# Side-chain edits in an antibody Fv against a glyoxalase-domain protein

The target was a glyoxalase/fosfomycin resistance/dioxygenase domain-containing protein from Bacilli.

Target sequence (residues named without a prefix): MKILKSYTRVYVHHLNATLNRYQQLLSTTVESRFKYPQKGLELASIGNLLLISGNEDSLRPFRTTQITFLVDDLDEFVVFFKQHHFQIIHPYQHVPTGKNITVKDPEGFIAEYVQHV

Starting Fv (heavy chain H: and light chain L:, each numbered sequentially): VH: QVELVQSGAEVKKPGESLKISCKGSGYNFASYWIGWVRQAPGKGLEWMGEIYPGNSHTEYSPSFQGQVTISADKSISTAYLQWSSLKASDTAMYYCARGHFSYTASDYWGQGTLVTVSS VL: DIALTQPASVSGSPGQSITISCTGTSSDNGGITLASWYQQHPGKAPKLMIYENSKRASGVSNRFSGSKSGNTASLTISGLQAEDEADYYCSSVDDDTETPVFGGGTKLTVL

The two are predicted to dock like this:
């Protein structure tokens, strides 16, 4: 059960323009980009940032999520969450890039956990 | 195997309508973008637009907005590109291509549909 | 608006390495975010070779590699072979429209 990477979530309306600014500011390149049309979103990663783009109605359900953790084995984390009384905010889902869950710990920290496949 | 099979070549006159097709198989058609790309004779590639068949969300290049209609019928795994009134300048090869949601590239391409518009 | 500039042609001898460049220019000082590369033989559909700057598409030989530095994406073909003779297109996304654009293409000749 390991955290492989952490992403700070940044909610935006203009994805490619924002990516270009952060390429210059951080002196790095875009890592990945993907569409999530079922939610009206498009996402991209650069450095330790996860940019989440959409209109405000599409973004609103996700704005309370504070961080995204990339993990090695999501199922082990889910067992831990059950044992330690984490609250499910967005349910365990299989998506084409892998699987995810969003949970709230007993102190109110809301985090998404993602396993890529 | 993922496969995109396009309708056959077309010879048309200016002012005629046309609807060409792209049938996808070997994958969940509704879950992947289908884009259309034009290549005029001896010229490069131009992105025209795309559709997400799962909810019919459609995007167009500004150069083609209002010039063509992109549609899909997910019940038969088919996307369409349609003109209401063809021009001689529409003479080109037209490709459909599947977009993977996890990157901005098109990983599978149809064989192309040659459209010739001449008087 | 981004323009993707490629050389019109490049050439190399069998066994050599060659590099095809793709330079982004924009009125807003924006550049290439993620580049893709397509190979097109005469009369054939384009084939995806590289995506996300440097990742090879499935079934693509490791002789093909991609990179990006600043506003320039590069496709490198090592161990050049006669079958590599084709047109090569880069692609990325326009800042203003948020839609894909292609470079003008590069004809690779194997001498």
């Amino acid at each position: 059960m390991k955290i492989l990477k952490s992403y700070t979530r940044v909610y935006v309306h203009h994805l490619n323009a924002t990516l270009n600014r952060y390429q210059q500011l951080l002196s790095t390149t875009v890592e990945s980009r993907f569409k999530y049309p079922q939610k009206g979103l498009e996402l991209a990663s650069i450095g330790n940032l996860l940019l989440i783009s959409g209109n405000e109605d599409s973004l609103r359900p996700f704005r309370t999520t504070q961080i995204t953790f990339l993990v090695d084995d999501l199922d082990e984390f889910v067992v831990f969450f059950k044992q330690h009384h984490f609250q499910i905010i967005h349910p365990y889902q299989h998506v084409p890039t892998g699987k995810n869950i969003t949970v709230k710990d007993p102190e109110g920290f809301i985090a998404e956990y993602v396993q890529h496949v | 195997q993922v496969e995109l099979v396009q309708s056959g070549a077309e010879v048309k006159k200016p002012g005629e309508s046309l609807k060409i097709s792209c049938k996808g198989s070997g994958y969940n058609f509704a879950s992947y973008w289908i884009g259309w790309v034009r290549q005029a004779p001896g010229k490069g590639l131009e992105w025209m637009g795309e559709i997400y068949p799962g909810n019919s969300h459609t995007e167009y290049s500004p150069s083609f907005q209002g010039q063509v209609t992109i549609s899909a019928d997910k019940s038969i795994s088919t996307a369409y590109l349609q003109w209401s009134s063809l021009k001689a300048s529409d003479t080109a090869m037209y490709y459909c291509a599947r977009g993977h949601f996890s990157y901005t590239a098109s990983d599978y391409w149809g064989q192309g549909t040659l459209v010739t518009v001449s008087s | 608006d981004i323009a993707l500039t490629q050389p019109a042609s490049v050439s190399g001898s069998p066994g050599q390495s060659i590099t095809i460049s793709c330079t982004g220019t924009s009125s807003d000082n924006g550049g290439i975010t993620l580049a893709s590369w397509y190979q097109q033989h005469p009369g054939k559909a384009p084939k995806l070779m590289i995506y996300e700057n440097s990742k090879r598409a499935s079934g693509v030989s490791n002789r093909f590699s991609g990179s990006k530095s600043g506003n320039t994406a590069s496709l490198t073909i090592s161990g050049l072979q006669a079958e590599d003779e084709a047109d090569y297109y880069c692609s990325s996304v326009d800042d203003d429209t948020e839609t894909p654009v292609f470079g003008g293409g590069t004809k690779l000749t194997v001498l």

All structures and binding effects described here were computed predictions, not experimental measurements.

## CDR-L3 and CDR-H3

Round 1 made the edit L:E98D, and the predicted binding outlook was positive. L:Glu98 had formed a salt bridge with the target's Arg33, hydrogen-bonded to the Asn16 backbone and rested against Leu15 and Asn16. Aspartate, one methylene shorter, kept both polar contacts, although the packing and a backbone bond from H:Tyr103 to Arg33 dropped out of this model. The shorter side chain may have held the same charge in place with less flexibility to lose. This variant became the current lead.

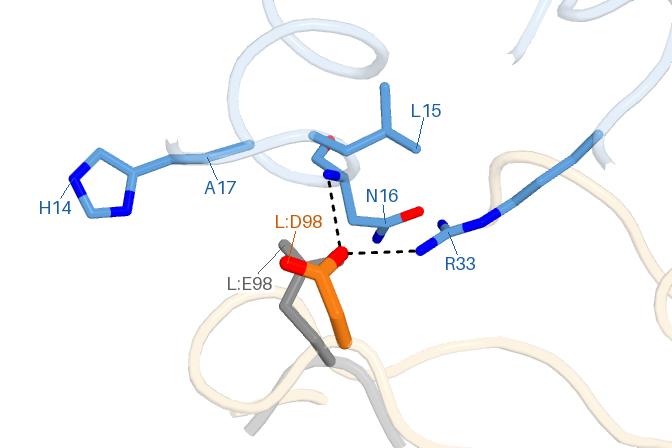
L:E98D beside Leu15, Asn16 and Arg33, with the old side chain gray, the new one orange and target residues blue. The close-ups each come from a single predicted structure, whose polar contacts are dashed; the text follows the consensus of the predictions, so the two can differ.

Round 2 paired H:F101Q with L:D94S, and I read the prediction as a gain for binding. H:Gln101 kept the backbone hydrogen bond to Lys35 but lacked the phenylalanine's contact with Pro96. L:Ser94, like the aspartate before it, only grazed Asn16. Elsewhere, L:Leu34 lost touch with Ser32 and Arg33, and L:Asp98 came near the similarly charged Glu42. These contacts did not explain the gain, and neither edit could be credited alone. Both were carried forward.

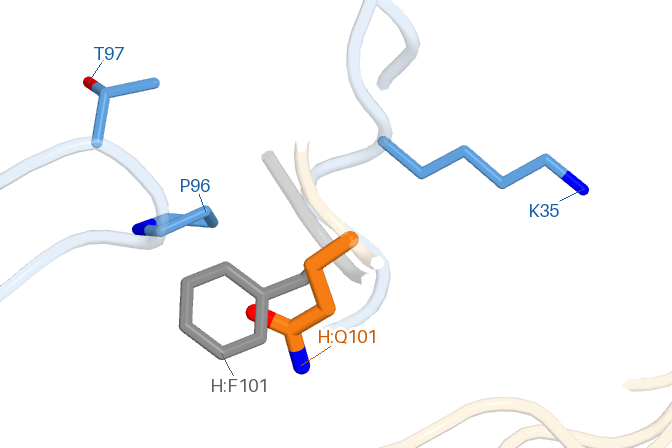
H:F101Q with target residues Lys35, Pro96 and Thr97.

Round 3 introduced H:Y103S. The computed outcome for binding was an improvement. The tyrosine had offered only a backbone hydrogen bond to Arg33. Serine made that bond too, nestled against Arg33, Phe34 and Lys35, and hydrogen-bonded to Glu42. L:Leu34 regained its lost contacts, L:Glu52 met Ser32, and L:Asp98 was no longer close to Glu42. A small polar residue probably let the loop settle closer to the target strand. The edit joined the current lead.

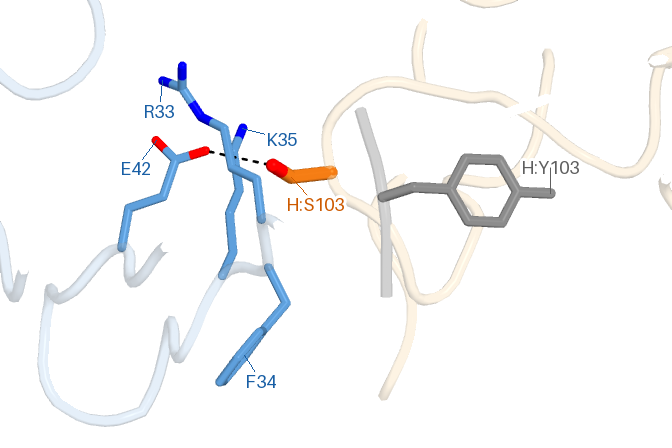
H:Y103S with target residues Arg33, Phe34, Lys35 and Glu42.

Carrying H:T104Y in round 4, the modelled complex appeared less stable than with the current lead. Threonine had simply leaned on Arg33, whereas tyrosine touched Arg33, Lys35 and Glu42 and hydrogen-bonded to Arg33 and Glu42. However, L:Leu34 and L:Glu52 both lost contact with Ser32. The large ring may have won its local contacts at the expense of the neighbouring fit, and threonine stayed.

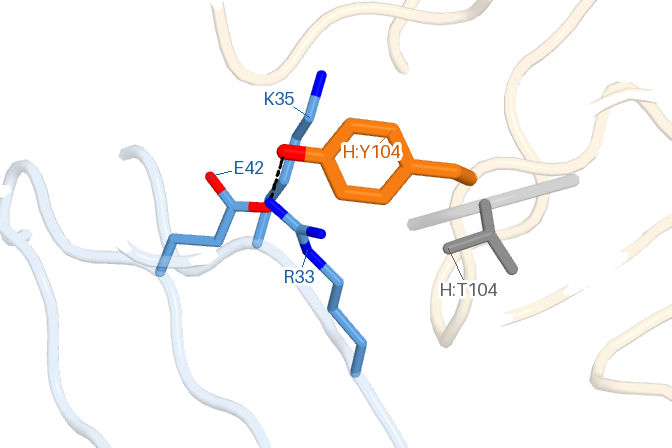
H:T104Y with target residues Arg33, Lys35 and Glu42.

## CDR-H2 at Pro37 and Gln38

For H:Y52K in round 5, the predicted binding outlook was strongly negative. The tyrosine had lain against Pro37 and hydrogen-bonded to Gln38, while lysine found no lasting partner. H:Trp33 and H:Asn55 also lost their holds on Pro37, and L:Leu34 left Ser32. Aromatic rings stack well against proline, and a flexible, charged chain presumably could not support this cluster. The edit was dropped.

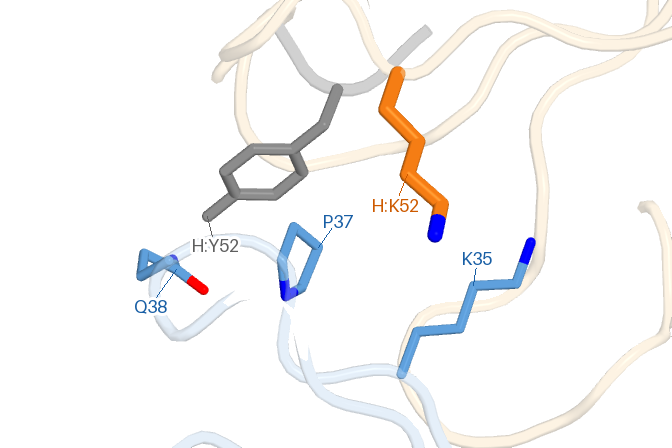
H:Y52K with target residues Lys35, Pro37 and Gln38.

## In and around the light-chain loops facing Asn16

Round 6 combined L:G30Y with L:D95L, which I took from the prediction to be a large loss for binding. L:Gly30 had only brushed Asn20, but L:Asp95 had hydrogen-bonded to Asn16 and Asn20 and touched Ala17. The variant could not be placed reliably on the target, so its contacts were unknown. Leucine's side chain cannot make those bonds, and tyrosine may have crowded the glycine's site, so either edit could have been responsible. Neither was kept.

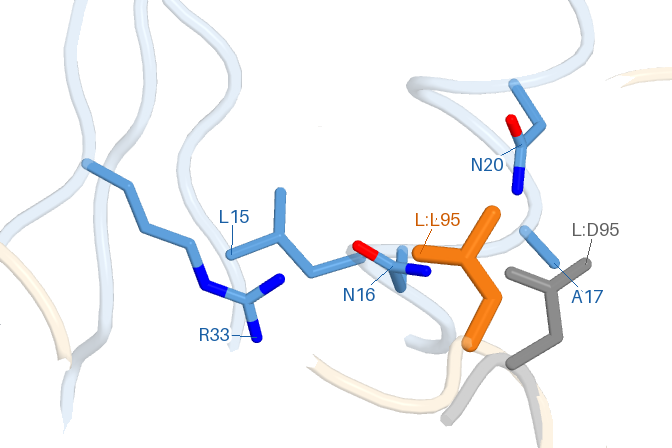
L:D95L, overlaid on the earlier design's pose, near Asn16, Ala17 and Asn20.

Round 7 introduced H:Y52I together with L:D98S. The computed outcome for binding was a steep decline. In the current lead, L:Asp98 bonded to the backbone of Leu15 and Asn16, touched Leu15 and paired with Arg33. The edits removed both this carboxylate and the tyrosine that met Pro37 and Gln38. No trustworthy pose emerged, and this round alone could not divide the blame. Both were discarded.

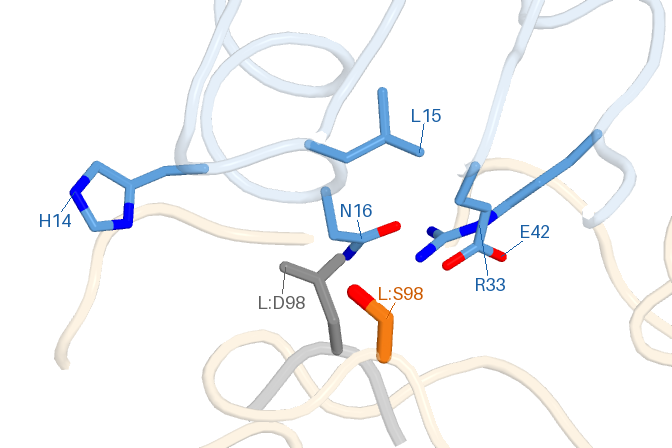
L:D98S, overlaid on the earlier design's pose, near Leu15, Asn16 and Arg33.

With L:D98N in round 8, the modelled complex looked far less stable than with the current lead. Asparagine has nearly the shape of aspartate but no charge, which made the comparison especially informative. It kept the bond to the Asn16 backbone and hydrogen-bonded to Arg33 and Glu42. The salt bridge and Leu15 contacts disappeared, as did the contact between L:Glu52 and Ser32. Neutral hydrogen bonds apparently could not replace the charge pair, so aspartate stayed.

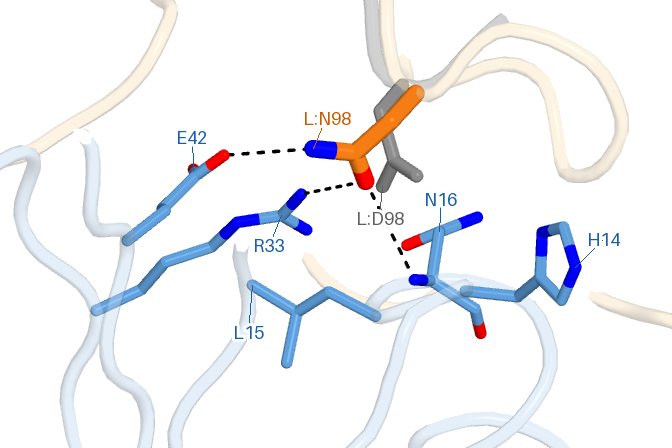
L:D98N with target residues Leu15, Asn16, Arg33 and Glu42.

Round 9 tried L:S94G, whose predicted binding outlook was negative. Both residues merely skimmed Asn16, and the only contact change was the reappearance of the backbone bond between H:Gln101 and Lys35, which did not explain a loss. Glycine may have loosened the loop carrying L:Asp95 and L:Asp98. Serine was retained.

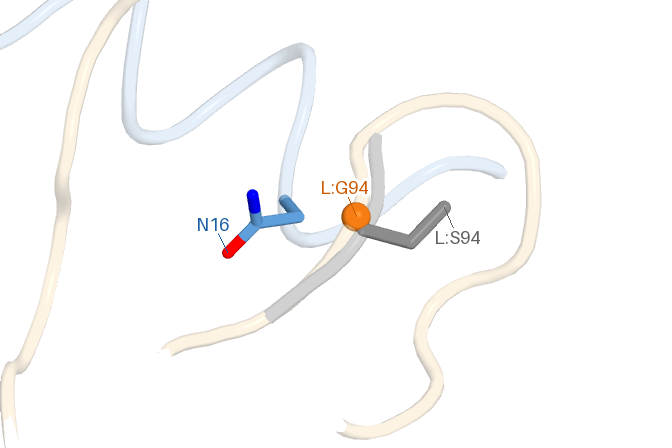
L:S94G beside the target's Asn16.

Round 10 joined L:N29Y to L:D98L, and as I read the prediction, binding suffered badly. L:Asn29 had made only glancing contact with Gln24, whereas leucine at L:98 removed the charge that paired with Arg33. The model settled on no dependable arrangement. The lost charge was a plausible cause, though the tyrosine could also have contributed, and both edits were rejected.

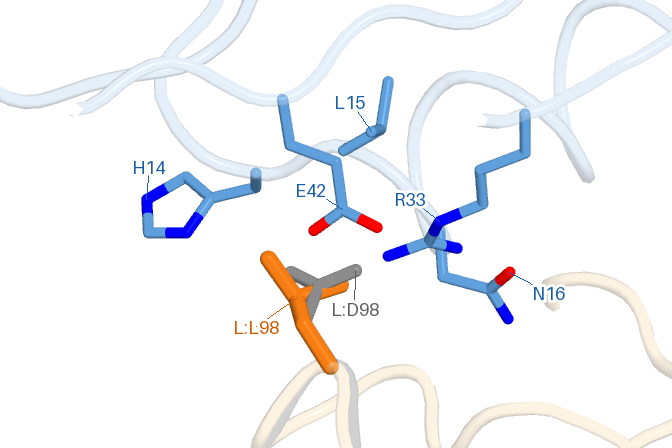
L:D98L, overlaid on the earlier design's pose, near Leu15, Asn16 and Arg33.

Round 11 made the single edit L:D98A. The computed result was a sharp decline in binding. There was no reliable pose to inspect, but a methyl group can neither pair with Arg33 nor hydrogen-bond to the backbone of Leu15 and Asn16. Since alanine is small, missing polar interactions seemed a likelier cause than crowding. The current lead stood.

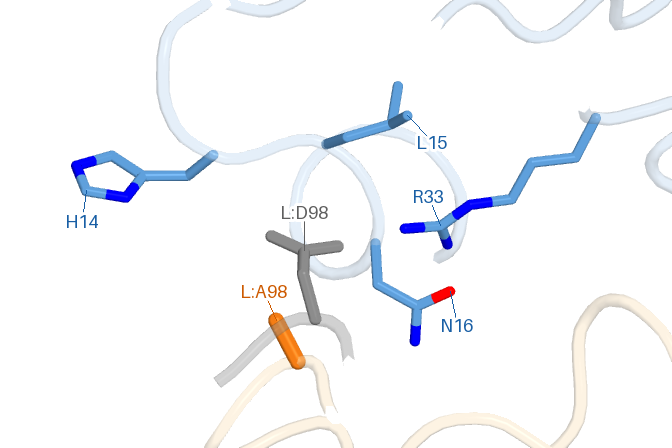
L:D98A, overlaid on the earlier design's pose, near His14, Leu15, Asn16 and Arg33.

Carrying L:D98S alone in round 12, the predicted complex appeared much less stable than with the current lead, and its geometry was uncertain. This edit therefore sufficed for a large loss without the H:Y52I of round 7. A short, neutral hydroxyl seemed unable to link Arg33 and the helix backbone as the carboxylate had. Aspartate again remained.

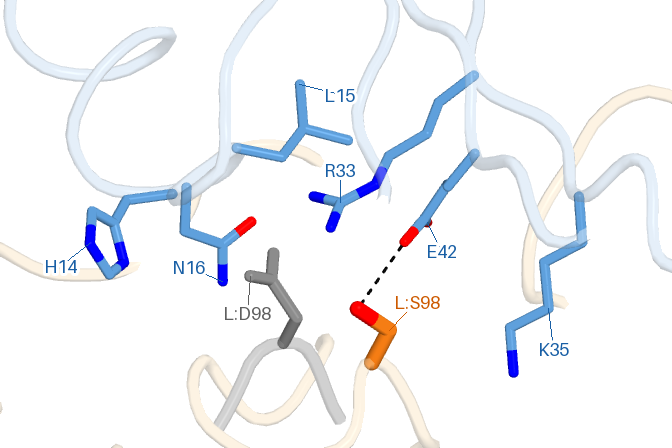
L:D98S with target residues Leu15, Asn16, Arg33 and Glu42.

## CDR-L1 and CDR-H3 along Val30 to Arg33

For L:L34Y with L:A35V in round 13, the predicted binding outlook was negative. L:Tyr34 preserved the leucine's packing against Val30, Ser32 and Arg33 and added hydrogen bonds to the backbone of Glu31 and Ser32. Position L:35 had no consistent target contact before or after. Meanwhile, L:Thr33 lost Val30, L:Glu52 lost Ser32, and L:Lys68 lost its bond to Thr29. Extra bulk from either edit may have displaced these neighbours, and neither was adopted.

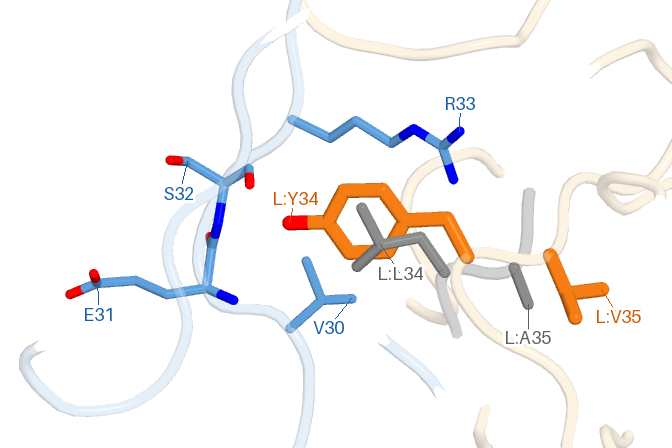
L:L34Y and L:A35V with target residues Val30, Glu31, Ser32 and Arg33.

Round 14 tested H:T104E, which I read as a non-event for predicted binding. Glutamate gave up the threonine's contact with Arg33 and sat near the negative Glu42, changes that looked unfavourable and did not explain the tie. Together with round 4, this suggested a position more sensitive to bulk than to charge. The current lead kept threonine.

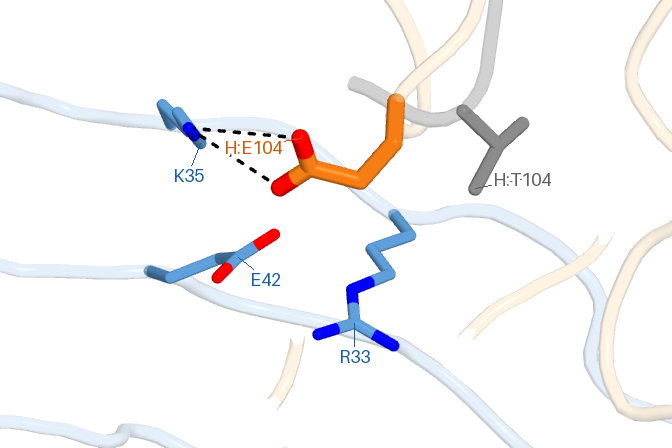
H:T104E with target residues Arg33, Lys35 and Glu42.

Round 15 introduced L:T33L. The computed outcome for binding was a large decline. Threonine had hydrogen-bonded to Asn16 while fitting among Asn16, Leu19, Asn20 and Val30. The leucine variant had no credible placement. Longer and lacking a hydroxyl, leucine probably suited this partly polar niche poorly, and it was not kept.

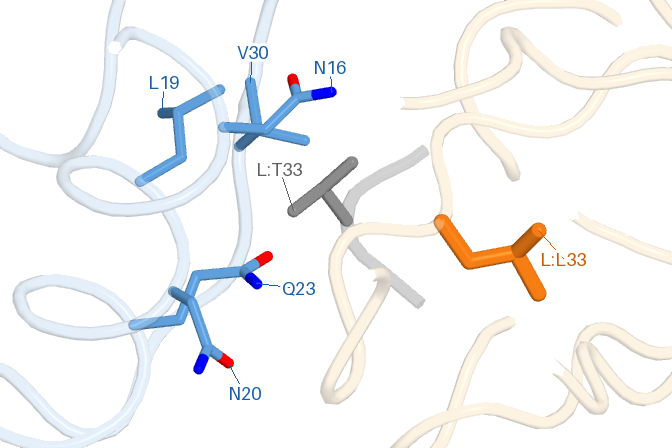
L:T33L with target residues Asn16, Leu19, Asn20 and Val30.

## The whole interface

The best design was the one from round 3, carrying L:E98D, L:D94S, H:F101Q and H:Y103S. It was predicted to bind far better than the start, with moderate confidence in its modelled interface.

Final Fv: VH: QVELVQSGAEVKKPGESLKISCKGSGYNFASYWIGWVRQAPGKGLEWMGEIYPGNSHTEYSPSFQGQVTISADKSISTAYLQWSSLKASDTAMYYCARGHQSSTASDYWGQGTLVTVSS VL: DIALTQPASVSGSPGQSITISCTGTSSDNGGITLASWYQQHPGKAPKLMIYENSKRASGVSNRFSGSKSGNTASLTISGLQAEDEADYYCSSVSDDTDTPVFGGGTKLTVL

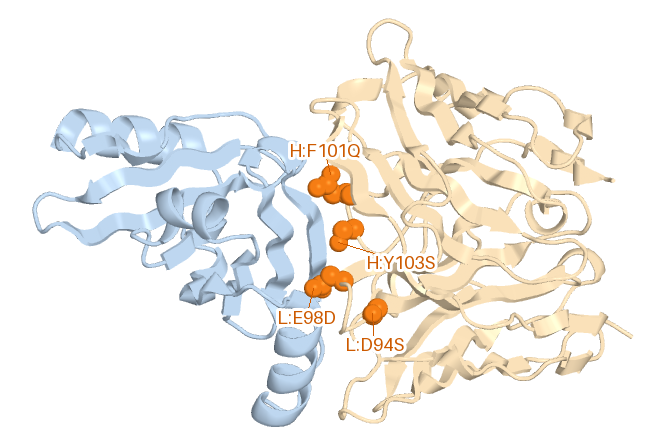
The final complex, with the target pale blue, the binder pale orange and side chains that differ from the start as orange spheres.

The predictions favoured a negative charge at L:98, between Arg33 and the Leu15–Asn16 backbone, with aspartate ahead of glutamate. They also favoured small hydroxyl-bearing residues at H:103 against the strand and at L:33 against the helix, and tyrosine at H:52 against Pro37 and Gln38. Support for L:Asp95, L:Leu34 and H:Gln101 was less direct, coming only from paired edits. H:Trp33 against Lys35 and Pro37, and the salt bridge from H:Glu50 to Lys35, were part of the final interface but were never varied.

The choices to avoid, by these predictions, were a neutral residue at L:98, lysine at H:52, leucine at L:33, glycine at L:94 and tyrosine at H:103 or H:104. Along the target strand, added bulk was disfavoured even when it brought new hydrogen bonds, probably because it cost neighbouring residues their contacts.